Biochemist: The target is glutathione transferase from Ditylenchus: MSSSEKDHYKIIYFDVRARAEPSRLILVYAGQNFEDKRVQADEFPALKPALPFGQLPVLEVDHGRFVLTQSVAIARYLAEKYGLAGQTEEEKARVNELVDWHKDIFNSVMNYPSIKSGFASEMDEKTAYEKAFLPGIKKNFPIYQKLVEESKSGFLVGSGLTFVDFFVSDFLLTVKQLEPKLLSQYSGLEKYIEQVHSLPQIKEYVEKRKYTIE

The starting minibinder is: SREELLEEARRLARREAERLLKDNPDADFYLLRIFPSKDEESTEFTIEAWLYDEDGDAIEIVYFDVTV

The two are predicted to dock like this:
Amino acid sequence: MSSSEKDHYKIIYFDVRARAEPSRLILVYAGQNFEDKRVQADEFPALKPALPFGQLPVLEVDHGRFVLTQSVAIARYLAEKYGLAGQTEEEKARVNELVDWHKDIFNSVMNYPSIKSGFASEMDEKTAYEKAFLPGIKKNFPIYQKLVEESKSGFLVGSGLTFVDFFVSDFLLTVKQLEPKLLSQYSGLEKYIEQVHSLPQIKEYVEKRKYTIE
Amino acid sequence: SREELLEEARRLARREAERLLKDNPDADFYLLRIFPSKDEESTEFTIEAWLYDEDGDAIEIVYFDVTV
Repeated sequence: MSSSEKDHYKIIYFDVRARAEPSRLILVYAGQNFEDKRVQADEFPALKPALPFGQLPVLEVDHGRFVLTQSVAIARYLAEKYGLAGQTEEEKARVNELVDWHKDIFNSVMNYPSIKSGFASEMDEKTAYEKAFLPGIKKNFPIYQKLVEESKSGFLVGSGLTFVDFFVSDFLLTVKQLEPKLLSQYSGLEKYIEQVHSLPQIKEYVEKRKYTIE
Repeated sequence: SREELLEEARRLARREAERLLKDNPDADFYLLRIFPSKDEESTEFTIEAWLYDEDGDAIEIVYFDVTV
């Protein structure tokens, strides 16, 4: 962090939590200021041709000196800078395994929340809920709960908080907001969401941030 | 009208998605997103088809265009 006085961060994403929130949470946890650029739906078509892969989120470091895309790559980059990527080589590997596994689940499940937030047009809501969302939760939430329990730290890995906790806890919050009765069947996960989101470094941010479904 | 163009685009997209489903033996169902053009008179639409296996896991995302 010898150049922290030159590290200016800008996160560019839609006006939701979703794929950008884990990176926002990393920066808040690390006490780092950042420009939180929110793109509206009617602004995106004009922006898209200038994006490296035509997609958001994007991280700009030092006013464009370094530009990084892909939500997990962005979060891992920041997590390594701020000590949230794991304590040992093997723990770092476990964290990477967990975030890759989580991303598969996120991709399979999140089309239903996207419909409910009003973003995804022309998707079949009933199919998204019954064939992807609900089965994905029933299959995987016991596994998330077991991982948190077995770590003995209150987080996904034994050493404590890592950046995968921001991905998973924010995803679980979206499910809690949409289907509170379904999430209540997994009391260990309800406790885990509170554990992460009440961390002193981020609690005020979480309480004051704009409400979004996803 | 724009609504009539969108409804025809949906029909064409579903037909193509059904064909993609038949061509992928691991796929069980699909979800579609249709991206309209800013030009309300455009007859060309970009489609994002998500293919899922029988367990509800997303296994493929396919992009294609339909012309009404």

Structural biologist: Every structure here, and every gain, loss or tie, is computed rather than measured.

Biochemist: What do the binder mutations W50Y and A58N do?

Structural biologist: The variant ranks better and becomes the running best. On strand 2, W50 lies against target N107 and N111, whereas the smaller Y50 meets N111 and M123. In a loop, N58 keeps alanine's backbone hydrogen bond to target S108 and also reaches N107. The pair may share this surface more comfortably, but neither mutation can be credited alone.

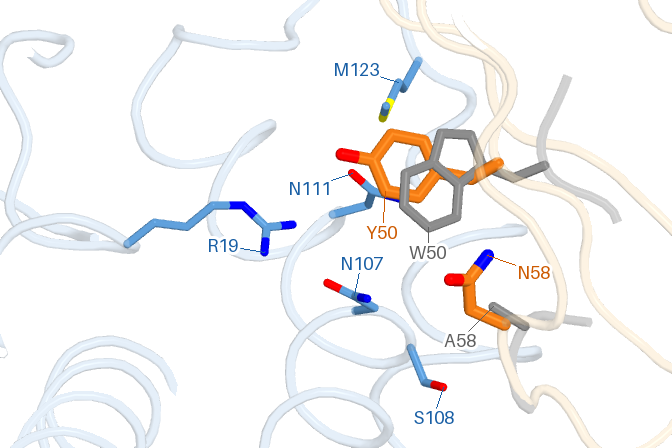
W50Y and A58N near target N107, S108, N111 and M123, with old side chains gray, new ones orange and target residues blue. Each close-up shows one of several predicted models, with close polar atoms joined by dashes; the text counts only contacts that most of the models share.

Biochemist: How about L31N and R33H, on strand 1?

Structural biologist: Computed binding drops sharply. N31 makes new hydrogen bonds but gives up leucine's packing against target T127 and A128. H33 loses arginine's contacts with target S114, F119 and M123. The added polar bonds apparently cannot replace that nonpolar packing and long reach.

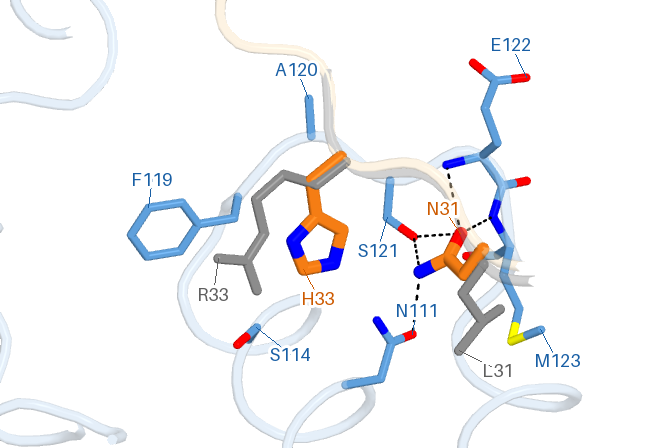
L31N and R33H near target N111, S114, F119 and M123.

Biochemist: And D28E, on the same strand?

Structural biologist: It ranks about the same, so D28 stays. Aspartate only grazes target K131, and the longer glutamate finds no lasting partner.

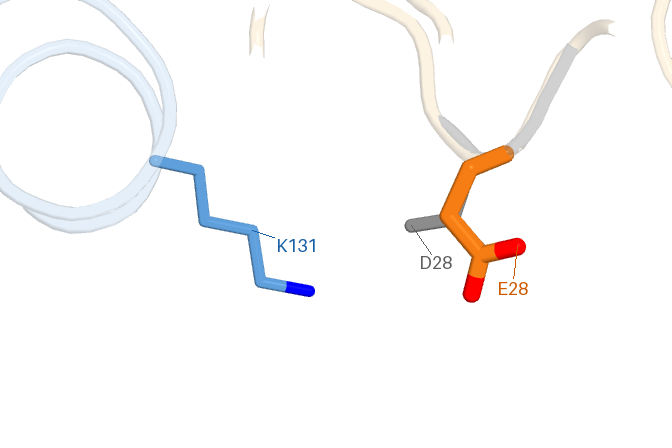
D28E beside target K131.

Biochemist: What if L5R, L32M, P36V and Y50W come together?

Structural biologist: That variant ranks worse. Position 5, in the helix, is off the interface either way. M32 gains a backbone hydrogen bond to target M123, while V36 loosens the loop's contact with target D42. W50 trades target M123 for N107 again, and binder R33, F35 and K38 lose contacts. No single cause stands out.

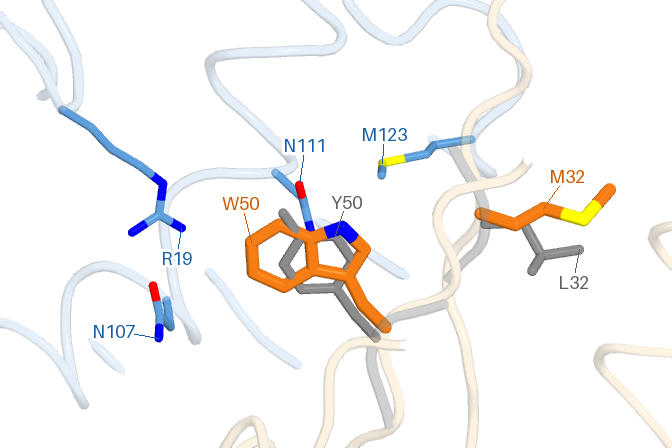
Y50W and L32M near target N107, N111 and M123.

Biochemist: What about Y50Q with Y63L?

Structural biologist: Computed binding falls a long way. Q50 hydrogen-bonds to target N111 but loses the ring's packing there and against M123. On strand 3, position 63 shifts from target Q55 to K48. Removing broad aromatic surfaces probably hurts, though either mutation could dominate.

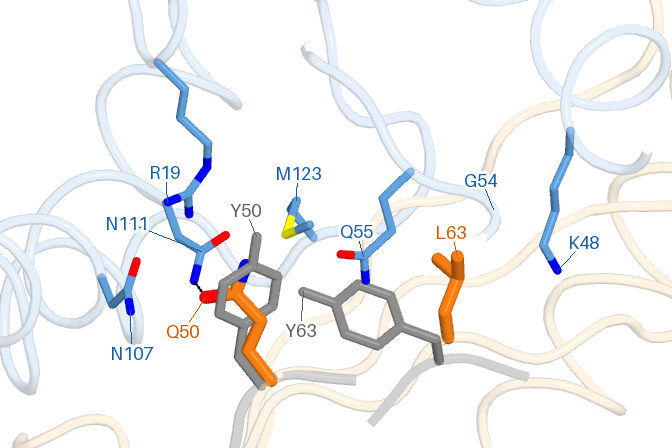
Y50Q and Y63L near target K48, Q55, N111 and M123.

Biochemist: And P36V by itself?

Structural biologist: Computed binding goes up, giving a new running best. Proline rests on target D42, while valine just brushes A41, D42 and P45, and binder S37 now settles against that P45. Releasing proline's backbone constraint may let the loop sit better. The earlier loss therefore seems to involve the mutations that accompanied P36V.

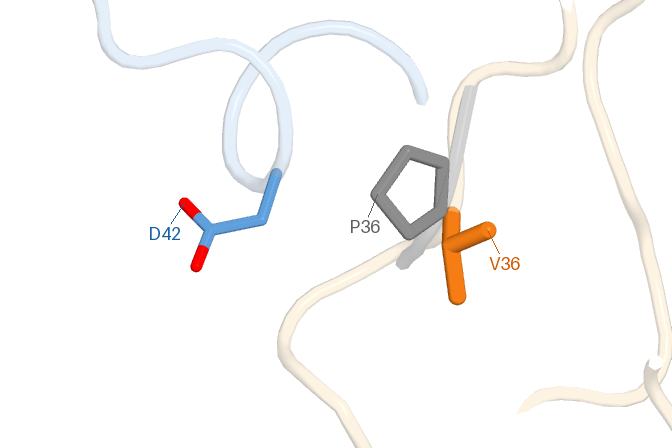
P36V beside target D42.

Biochemist: How do F29Y and I34M fare on strand 1?

Structural biologist: They rank far worse. Y29 keeps phenylalanine's contacts with target T127 and K131, adding a hydrogen bond to the K131 backbone. But M34 largely loses isoleucine's packing on target E122, and binder R33 loses its bond to target N111. A branched residue may brace the strand better, though the pair leaves that unsettled.

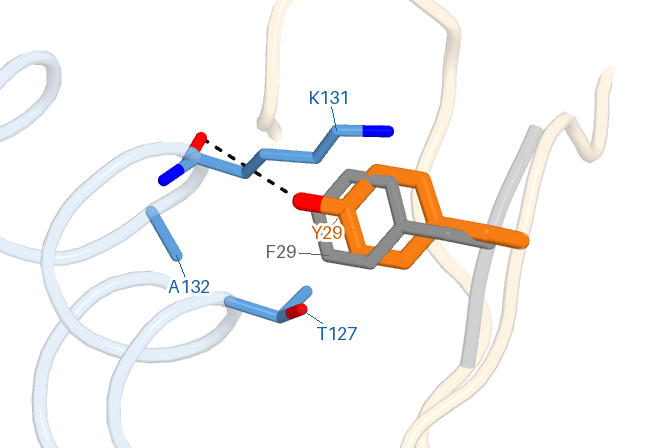
F29Y near target T127, K131 and A132.

Biochemist: What does Y52L do, on strand 2?

Structural biologist: Computed binding plunges, and the binder has no reliable predicted placement. Y52 lies against target S108 and A132 and hydrogen-bonds to N111. Leucine has neither ring nor hydroxyl, so that combination of packing and bonding probably anchors the binder.

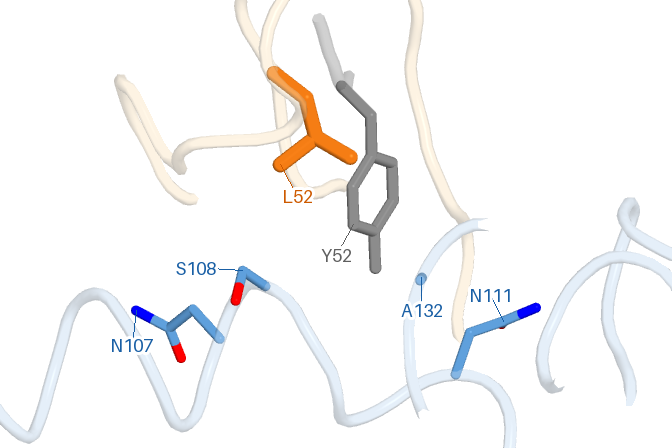
Y52L near target S108, N111 and A132.

Biochemist: And L31E with S37V?

Structural biologist: This ranks far worse, with no trustworthy binding arrangement. L31 nestles among target N111, M123, T127 and A128, where burying a charge would plausibly be costly. S37V also alters the loop's contact with target P45, so the blame is uncertain.

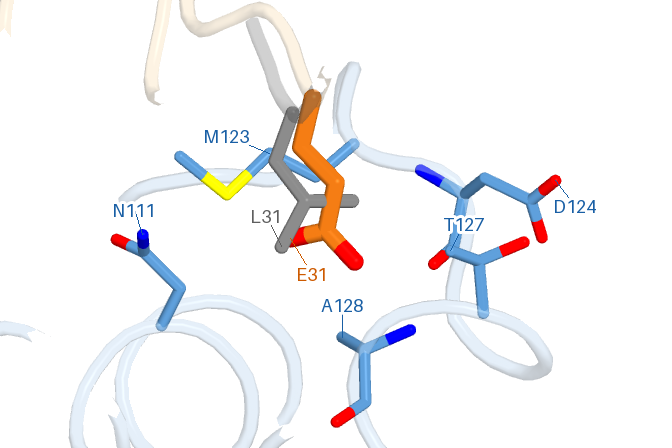
L31E, overlaid on the earlier design's pose, near target N111, M123, T127 and A128.

Biochemist: What about L32I, one step along strand 1?

Structural biologist: Computed binding holds level, and L32 stays. Both residues merely skim target E122 and M123, so the different branching seems to matter little.

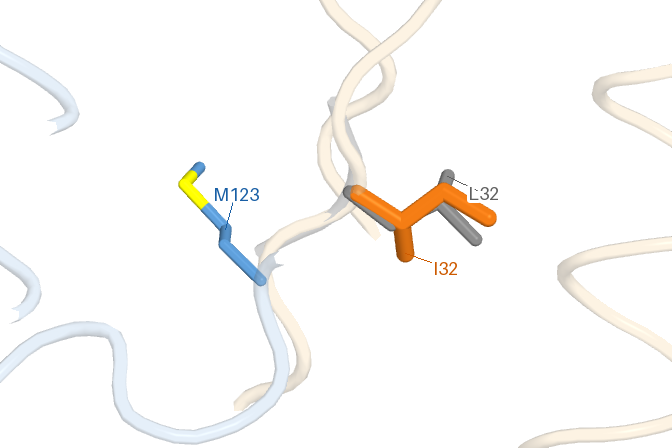
L32I beside target M123.

Biochemist: What happens with R15A, F35W, T46P and A49V?

Structural biologist: The variant ranks better, and all four enter the running best. On strand 1, W35 offers a larger ring to the same largely nonpolar patch as phenylalanine: target F14, A41, F44, P45 and F119. On strand 2, P46 keeps threonine's contact with target K48 and adds P45. Positions 15, in the helix, and 49, on strand 2, make no steady target contact before or after. Binder R33 swaps its bond to target N111 for one to the F119 backbone, and binder Y52 gains one to the target's S108 backbone. The fit may be closer, but individual contributions are unresolved.

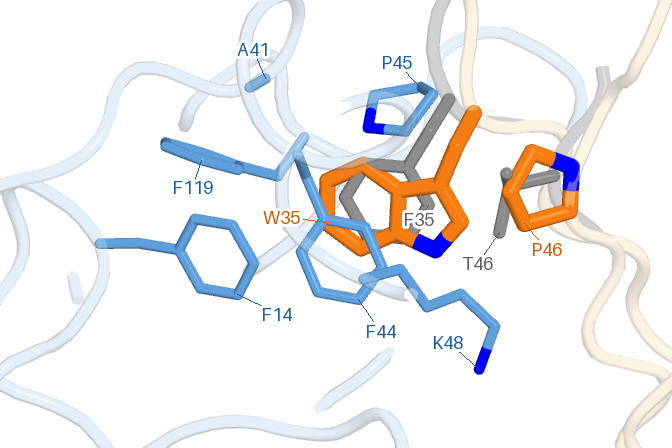
F35W and T46P near target F14, F44, P45, K48 and F119.

Biochemist: How about Y52M and Y63K?

Structural biologist: Computed binding goes steeply down, and the binder's position becomes uncertain. Methionine cannot reproduce Y52's hydroxyl bonding or flat packing, while lysine replaces a tyrosine that both rests on and hydrogen-bonds to target Q55. This fits a need for tyrosine at 52 without isolating it.

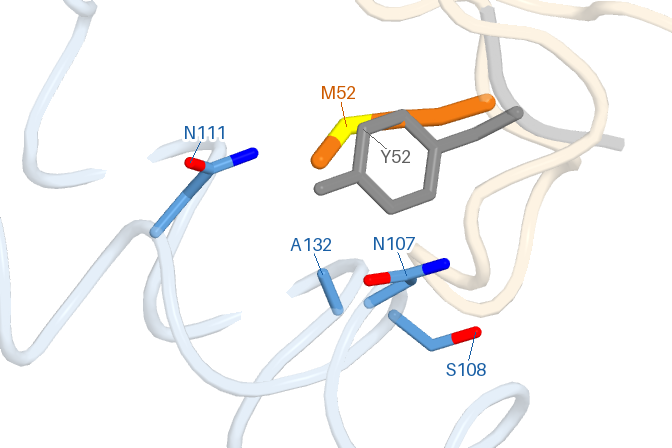
Y52M, overlaid on the earlier design's pose, near target S108, N111 and A132.

Biochemist: And R10K, F29Y, Y50H and Y52L together?

Structural biologist: They rank far worse, with no dependable predicted complex. The mutations affect the helix's salt bridge from R10 to target E122, F29's packing on target T127 and K131, and both strand 2 tyrosines. Y52L alone is similarly damaging, so this says little about the others.

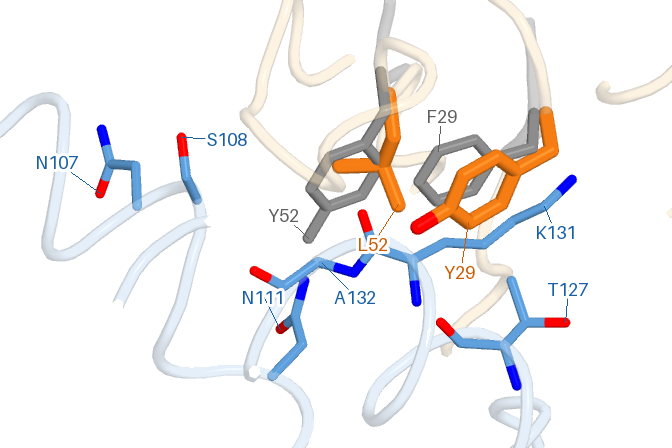
Y52L and F29Y, overlaid on the earlier design's pose, near target S108, N111, T127 and K131.

Biochemist: What does D28N do?

Structural biologist: The ranking is essentially unchanged, and D28 remains. Asparagine drops the charge and the faint contact with target K131, suggesting that neither contributes much.

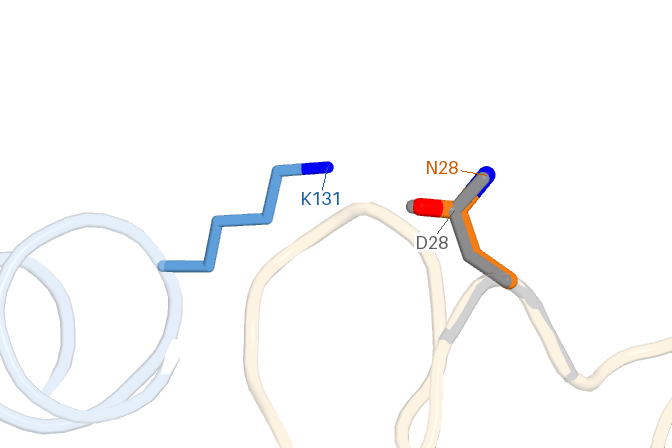
D28N beside target K131.

Biochemist: And P46V?

Structural biologist: It ties, so the running best keeps P46. Valine covers target P45 and K48 as proline does, so a compact nonpolar side chain seems sufficient.

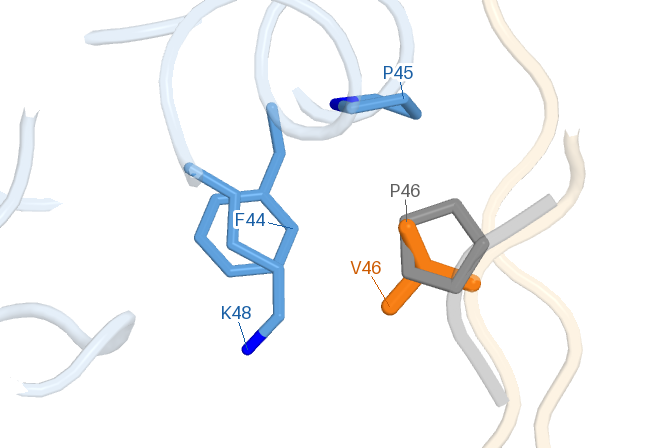
P46V near target P45 and K48.

Biochemist: What about W35Y?

Structural biologist: Computed binding stays about the same, and W35 is retained. Tyrosine holds target F14, F44 and P45 but lets go of A41 and F119. Other shifts may compensate, such as binder P46 reaching target F44 and binder I61 reaching target N107.

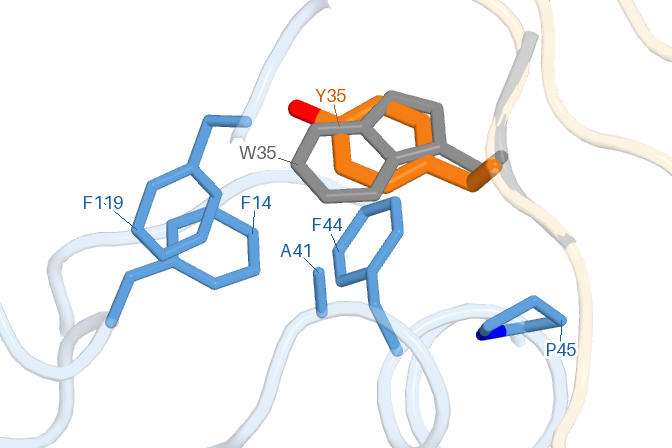
W35Y near target F14, A41, F44, P45 and F119.

Biochemist: How do L31H, R33Q, I34L and K38R fare?

Structural biologist: The variant ranks far worse. H31 picks up target I115 but leaves T127 and A128. Q33 lacks arginine's hydrogen bonds to target S114 and the F119 backbone, and L34 loses target E122. In the loop, R38 keeps lysine's backbone bond to target D42 and salt bridge to E43, adding a bridge to D42. The losses along strand 1 probably outweigh that addition.

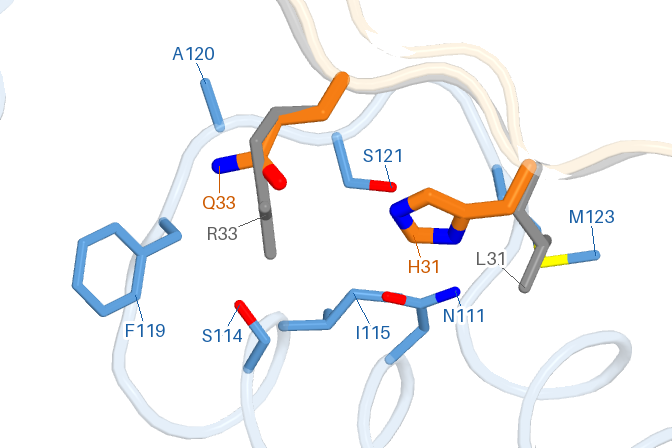
L31H and R33Q near target N111, S114, I115, F119 and M123.

Biochemist: Which design comes out best overall?

Structural biologist: The one carrying R15A, F35W, P36V, T46P, A49V, W50Y and A58N. It ranks far better than the start, with a confidently predicted interface: SREELLEEARRLARAEAERLLKDNPDADFYLLRIWVSKDEESTEFPIEVYLYDEDGDNIEIVYFDVTV

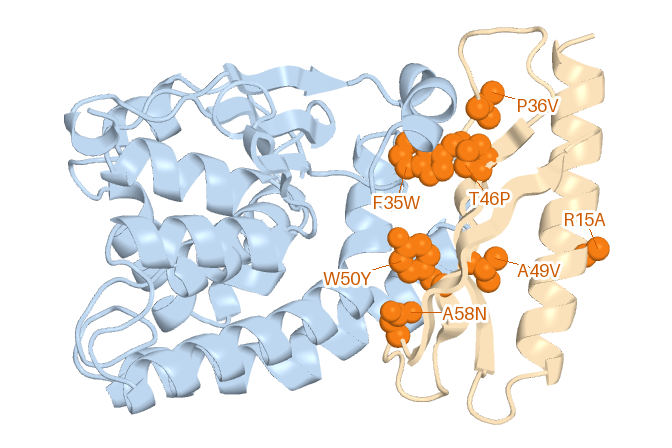
The final complex, with the target pale blue, the binder pale orange and side chains that differ from the start as orange spheres.

Biochemist: So what does this target want from a binder?

Structural biologist: The predictions favor a sheet that combines nonpolar packing with well-placed hydrogen bonds. The clearest preference is tyrosine at binder position 52, against target S108, N111 and A132. Position 35 suits an aromatic ring over target F14, F44 and P45, with tryptophan and tyrosine comparable. Valine beats proline at 36, and either serves at 46.

Evidence from combined mutations is less direct. It favors leucine at 31 against target M123, T127 and A128, arginine at 33 reaching target S114 and F119, isoleucine at 34, and tyrosines at 50 and 63. The best design also has binder F29 against target T127 and K131, and binder N58 against target N107 and S108. Its salt bridges run from binder R10 and R14 to target E122, binder K38 to target E43, and binder D57 to target K139, though none is tested alone.

Binder positions 28 and 32 tolerate conservative swaps. The predictions argue against replacing Y52 with a nonaromatic residue, putting polar or charged residues at 31, or giving up packing for extra hydrogen bonds.